Scientist: The target is 50S ribosomal protein L29 from Planomicrobium sp. MB-3u-38: MPTLSELMKGSEKLKFQILQQRMMEAPTYLTSLYFKLRADAVLRRAERRILREAKGRQKRKSRKGC

The starting antibody Fv, numbered sequentially along its heavy (H:) and light (L:) chains, is: VH: QVQLVQSGAEVKKPGSSVKVSCKASGGTFSNSAIGWVRQAPGQGLEWVGSVIPIDGTANYARKFQGRVTITADKSSNIAYMELTSLRFEDTAVYYCARQDNPYYYLPGIFPIGPMDVWGQGTTVTVSS VL: QSALTQPPSASGSPGQSVTISCTGTYNGGVLFHLLSWYQQHAGKVPKLMIFELNKRASGVPDRFSGSKSGNTASLTVSGLQAEDEADYYCSSFDKKIKGFVFGGGTKLTVL

Colleague: All structures and binding effects here come from computation rather than measurement.

Scientist: Should I expect H:tyrosine 104 to phenylalanine with H:tyrosine 105 to arginine to boost binding?

Colleague: No, expect no real change. H:Phe104 rests against target Ser5 and Phe16, where the tyrosine had no lasting partner, while H:Arg105 loses a faint contact with target Gln17. The added packing brings no evident benefit, so the starting design remains the current lead.

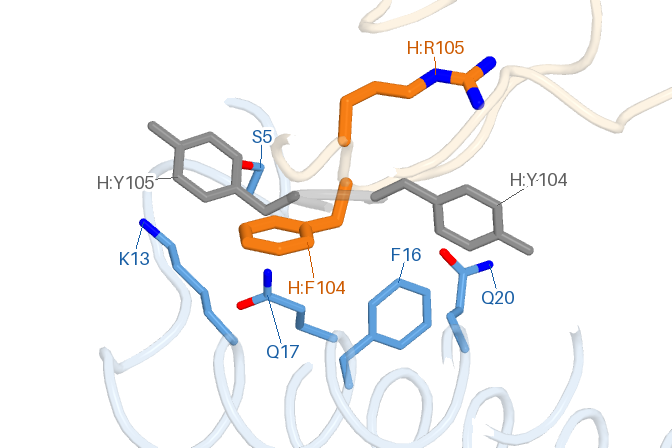
H:tyrosine 104 to phenylalanine and H:tyrosine 105 to arginine near target Ser5, Phe16 and Gln17, with old side chains gray, new ones orange and target residues blue. Here and below, any dashes link polar atoms that lie close in one sampled model; the discussion ignores those that don't recur across predictions.

Scientist: Is H:tyrosine 104 to arginine with L:histidine 33 to phenylalanine likely to make the binder stickier?

Colleague: No, likely unchanged. L:Phe33 occupies the histidine's patch of target Met23, Tyr29, Ser32, Leu33 and Lys36, but cannot keep its hydrogen bond to Ser32. A greasier ring may offset that loss. H:Arg104 only grazes target Gln17.

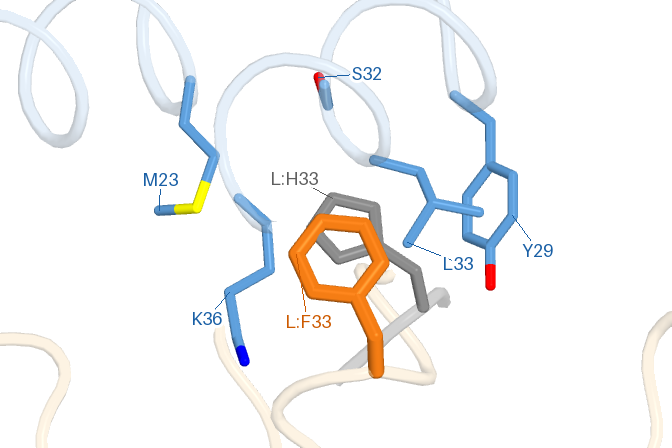
L:histidine 33 to phenylalanine among target Met23, Tyr29, Ser32, Leu33 and Lys36.

Scientist: What does H:tyrosine 103 to phenylalanine with H:isoleucine 109 to leucine do to binding?

Colleague: Nothing notable; predicted binding holds steady. Lacking the hydroxyl, H:Phe103 keeps target Leu43 and trades Leu4 for Ser5, Met8 and Phe16, perhaps an even exchange of mostly nonpolar surface. H:Leu109, like the isoleucine, hardly reaches the target.

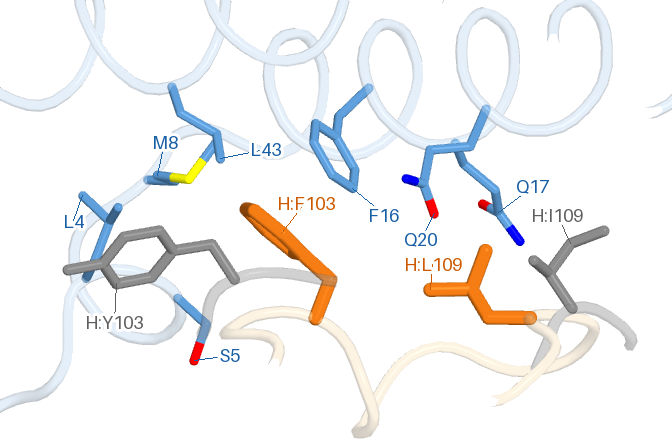
H:tyrosine 103 to phenylalanine and H:isoleucine 109 to leucine near target Leu4, Phe16, Gln20 and Leu43.

Scientist: Should I expect a boost from H:tyrosine 104 to arginine, L:leucine 31 to proline and L:histidine 33 to phenylalanine?

Colleague: No, expect about the same binding. L:Phe33 again keeps the packing without the hydrogen bond. L:Pro31 brushes target Tyr29, replacing similarly faint contacts, and H:Arg104 skims target Thr3. The starting design still leads.

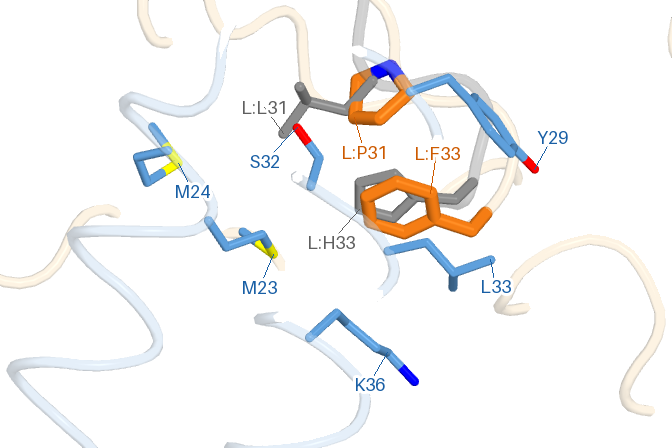
L:histidine 33 to phenylalanine and L:leucine 31 to proline near target Met23, Tyr29 and Ser32.

Scientist: Are H:isoleucine 109 to threonine, H:phenylalanine 110 to asparagine and L:histidine 33 to phenylalanine likely to make it stickier?

Colleague: Yes, likely stickier, and this mutant becomes the current lead. Two largely idle hydrophobic residues give way to smaller polar ones that engage. H:Thr109 lies against target Phe16 and Gln20, while H:Asn110 touches target Met24 and hydrogen-bonds to Gln20 through both backbone and side chain. Glutamine's amide suits such partners. L:Phe33 covers its usual patch and brought no gain in earlier combinations, so the heavy-chain pair plausibly matters, though no replacement is isolated.

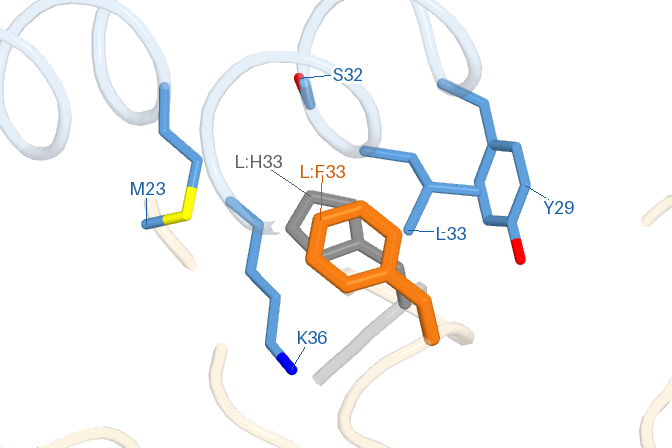
L:histidine 33 to phenylalanine beside target Met23, Tyr29, Ser32, Leu33 and Lys36.

Scientist: What do H:leucine 106 to valine, H:isoleucine 112 to serine and L:leucine 53 to valine do?

Colleague: Modelled binding holds steady. The shorter H:Val106 keeps target Phe16 but loses Ser5 and Lys13. H:Ser112 meets target Met24 as H:Asn110 lets go of it, and L:53 stays out of contact. Gains and losses may cancel.

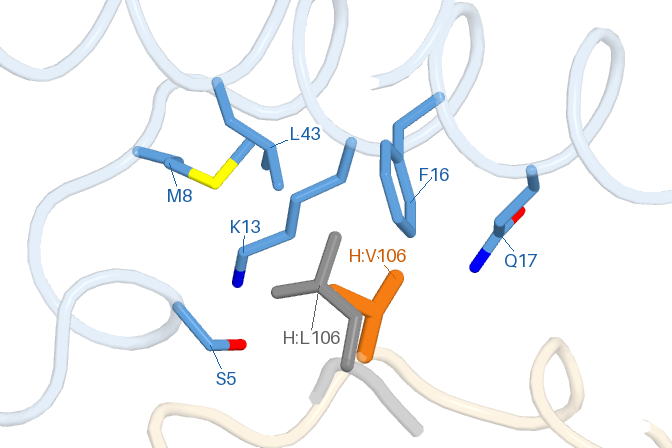
H:leucine 106 to valine near target Ser5, Lys13 and Phe16.

Scientist: Should H:tyrosine 104 to arginine, H:asparagine 110 to tyrosine and L:asparagine 54 to aspartate boost binding?

Colleague: No, expect no change. H:Tyr110 keeps the backbone hydrogen bond to target Gln20 and the Met24 contact, substituting packing for the side-chain bond. That suggests the asparagine's amide is dispensable. Neither new charge finds a steady target partner.

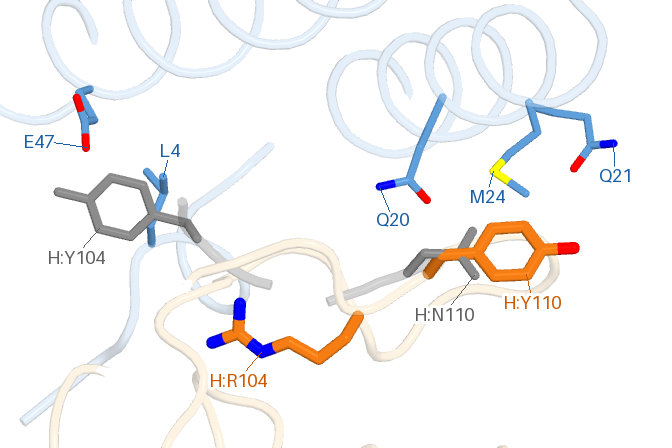
H:asparagine 110 to tyrosine and H:tyrosine 104 to arginine, with target Leu4, Gln20, Met24 and Glu47.

Scientist: Are L:phenylalanine 33 to leucine, L:leucine 34 to glutamate and L:phenylalanine 93 to tryptophan likely to make it stickier?

Colleague: No, likely less sticky. L:Leu33 and L:Trp93 keep their predecessors' partners, and L:Glu34 even turns a glancing contact with target Lys36 into a salt bridge. But L:Lys95 loses target Met24 and Ser32, and H:Asn110 its backbone bond to target Gln20. The altered shapes may cost more than the charge pair returns.

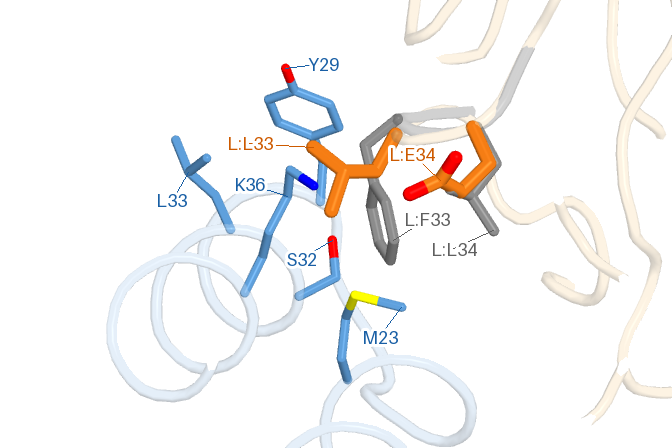
L:phenylalanine 33 to leucine and L:leucine 34 to glutamate near target Tyr29 and Lys36, with the old binder overlaid on the new pose.

Scientist: What does H:tyrosine 104 to arginine with H:glycine 113 to aspartate do?

Colleague: Nothing notable is predicted, so the current lead stands. Neither position holds the target before or after. L:Lys95 adds a hydrogen bond to the backbone of target Met23, without apparent benefit.

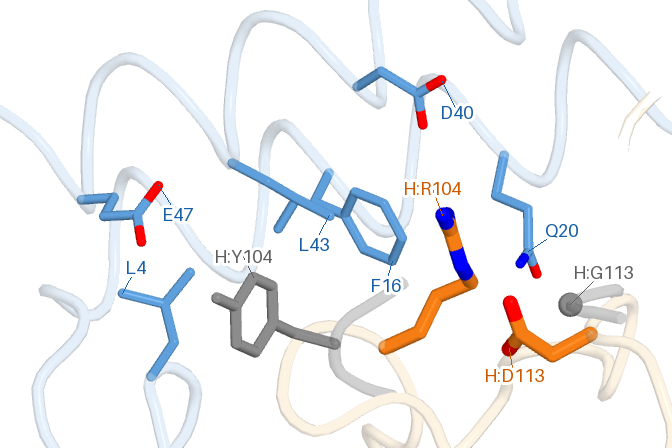
H:tyrosine 104 to arginine and H:glycine 113 to aspartate, with target Gln20, Asp40, Leu43 and Glu47.

Scientist: Should I expect H:isoleucine 112 to phenylalanine with H:glycine 113 to aspartate to boost binding?

Colleague: Yes, a boost is likely, and both join the current lead. The isoleucine only skimmed target Gln20 and Met23, whereas the broader ring settles against both and Met24. Flexible methionines fit well around aromatic rings. H:Asp113 makes no steady contact and gave no gain in the previous mutant, so H:Phe112 is the likelier cause. Elsewhere, H:Tyr104 gains target Leu43, while H:Asn110 loses some contacts.

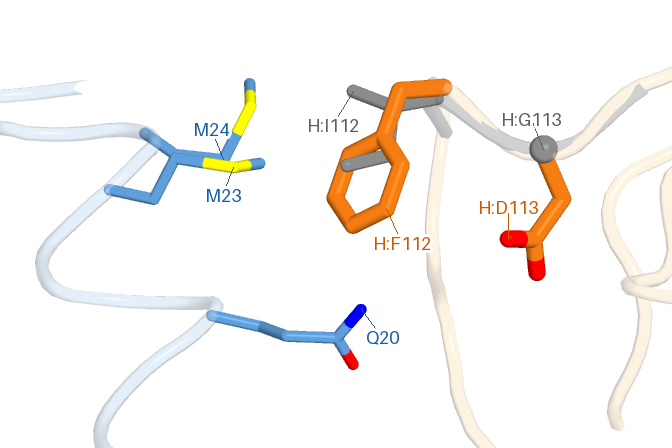
H:isoleucine 112 to phenylalanine and H:glycine 113 to aspartate near target Gln20, Met23 and Met24, with the old binder overlaid on the new pose.

Scientist: Is H:tyrosine 105 to tryptophan with L:phenylalanine 93 to leucine likely to make it stickier?

Colleague: No, likely less sticky. H:Trp105 touches target Met1 but gives up a backbone hydrogen bond to Ser5. L:Leu93 still meets target Met24, yet H:Phe112 slips off target Gln20 and Met23. Either replacement could be loosening that ring's fit.

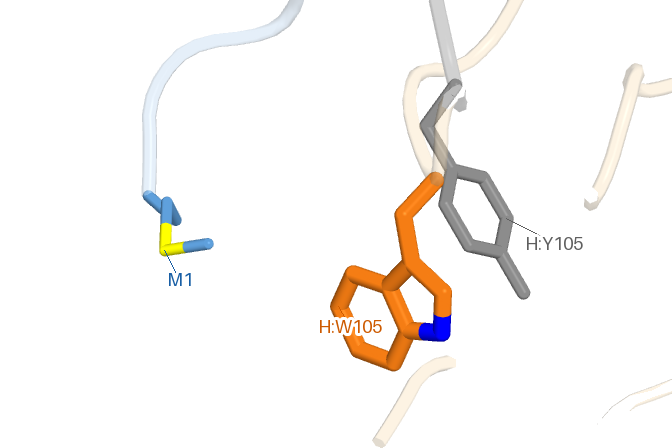
H:tyrosine 105 to tryptophan beside target Met1, with the old binder overlaid on the new pose.

Scientist: What do L:leucine 31 to valine, L:leucine 34 to tyrosine and L:phenylalanine 93 to alanine do?

Colleague: They greatly weaken predicted binding. Tiny L:Ala93 scarcely reaches target Met24, although L:Val31 now contacts it. L:Tyr34 leaves target Lys36 for Met23 and a hydrogen bond to Gln20, and the salt bridge from L:Glu52 to target Lys36 disappears. Losing both the ring and the charge pair may explain the drop.

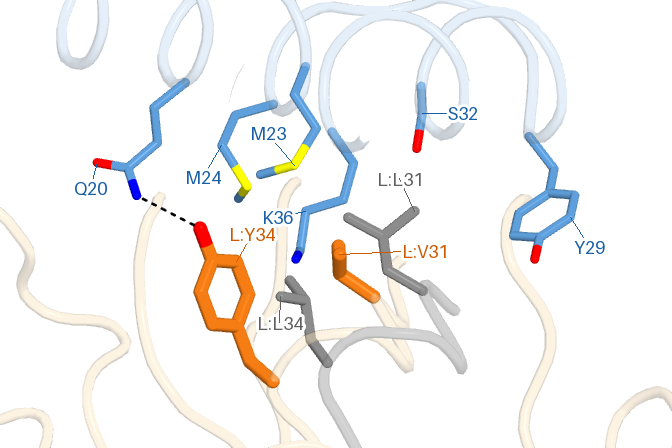
L:leucine 34 to tyrosine and L:leucine 31 to valine near target Gln20, Met23, Met24 and Lys36.

Scientist: Should I expect a boost from L:phenylalanine 33 to histidine, L:phenylalanine 93 to asparagine and L:lysine 95 to asparagine?

Colleague: No, expect a steep decline. L:His33 regains the hydrogen bond to target Ser32 but loses Met23. Short L:Asn95 keeps only the bond to target Ala26's backbone, dropping Met23, Met24 and Ser32. L:Asn93 still touches target Met24, though an amide probably suits methionine poorly. The pose also shifts, making blame hard to assign.

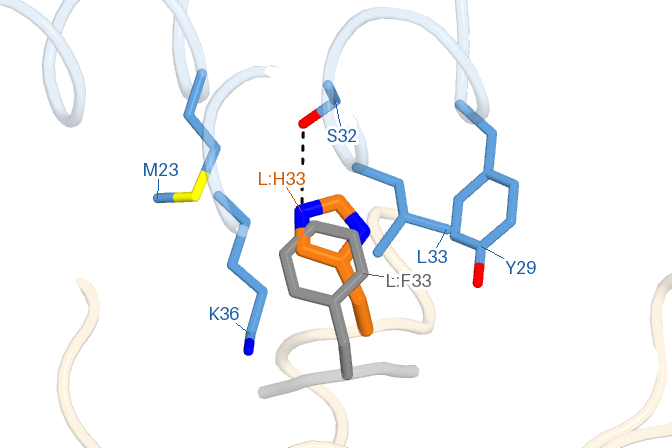
L:phenylalanine 33 to histidine among target Met23, Tyr29, Ser32, Leu33 and Lys36.

Scientist: Are H:tyrosine 104 to arginine, H:proline 107 to leucine and L:leucine 31 to isoleucine likely to make it stickier?

Colleague: No, likely far less sticky. In the current lead, H:Tyr104 lies against target Leu4, Phe16 and Leu43, and arginine keeps none of them. It may have been tolerated earlier because the tyrosine was idle. H:Leu107 reaches target Ser5, Phe16 and Leu43 in a shifted pose, but loses proline's rigidity and backbone bond to Gln17, which could also matter. L:Ile31 has no lasting contact.

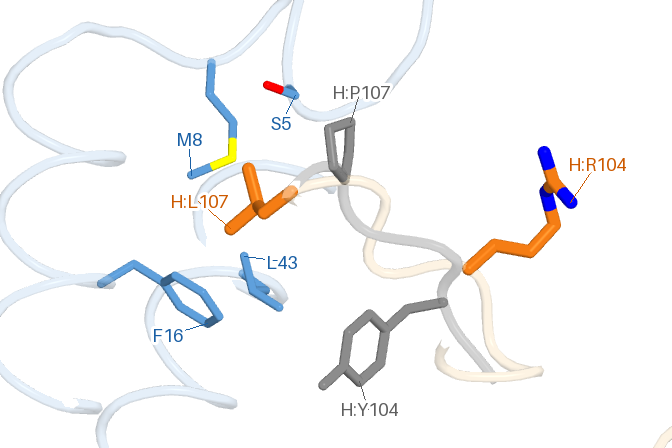
H:tyrosine 104 to arginine and H:proline 107 to leucine near target Ser5, Phe16 and Leu43, with the old binder overlaid on the new pose.

Scientist: What does L:alanine 57 to proline with L:phenylalanine 100 to tryptophan do?

Colleague: It strengthens predicted binding, and both are kept. Neither position contacts the target steadily before or after, so direct contacts cannot explain it. The pose shifts: H:Asn31 hydrogen-bonds to target Thr3 and H:Tyr104 gains target Arg44, while H:Leu106 leaves target Ser5 and Phe16. A stiffer backbone or bulkier ring might reposition the loops.

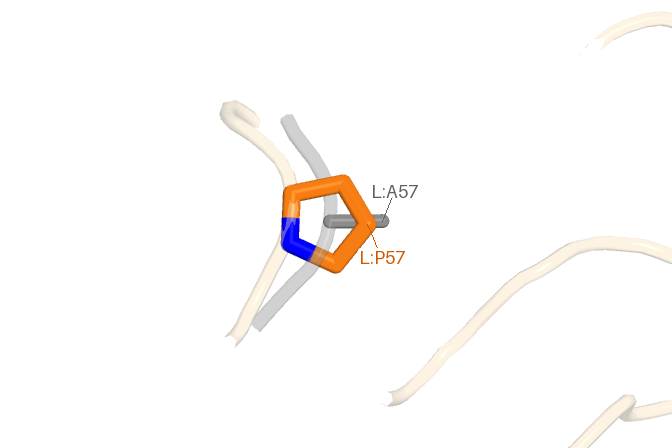
L:alanine 57 to proline, with the old binder overlaid on the new pose and no target residue near enough to draw.

Scientist: Which design is best overall?

Colleague: That last mutant, predicted to bind far better than the start, with a confidently modelled interface. It carries H:Thr109, H:Asn110, H:Phe112, H:Asp113, L:Phe33, L:Pro57 and L:Trp100: VH: QVQLVQSGAEVKKPGSSVKVSCKASGGTFSNSAIGWVRQAPGQGLEWVGSVIPIDGTANYARKFQGRVTITADKSSNIAYMELTSLRFEDTAVYYCARQDNPYYYLPGTNPFDPMDVWGQGTTVTVSS VL: QSALTQPPSASGSPGQSVTISCTGTYNGGVLFFLLSWYQQHAGKVPKLMIFELNKRPSGVPDRFSGSKSGNTASLTVSGLQAEDEADYYCSSFDKKIKGWVFGGGTKLTVL

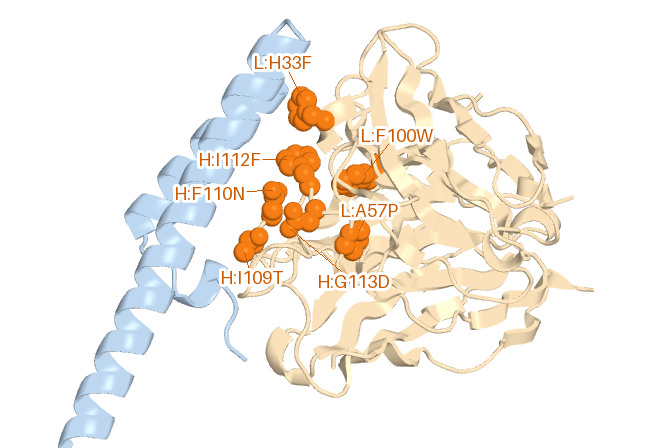
The final complex, with the target pale blue, the binder pale orange and side chains that differ from the start as orange spheres.

Scientist: So what does this target want from a binder?

Colleague: The predictions favor aromatic rings around its methionines: H:Phe112 on target Met23 and Met24, L:Phe93 on target Met24, and L:Phe33 across target Met23, Tyr29 and Leu33. In the final pose, H:Tyr104 covers target Leu43, Arg44 and Glu47, and H:Pro107 holds the target's N-terminus. Polar partners complete the site: H:Asn31 for target Thr3 and Ser5, H:Asn110 for target Gln20, acidic L:Glu52 for target Lys36, and long L:Lys95 for target Ser32 and the backbone of Met23 and Ala26.

They disfavor replacing L:Phe93, since every mutant doing so fares worse, though always alongside other replacements. The same caveat applies to shortening L:Lys95 or replacing H:Pro107 and an engaged H:Tyr104. Avoid trading established packing for a lone salt bridge or hydrogen bond.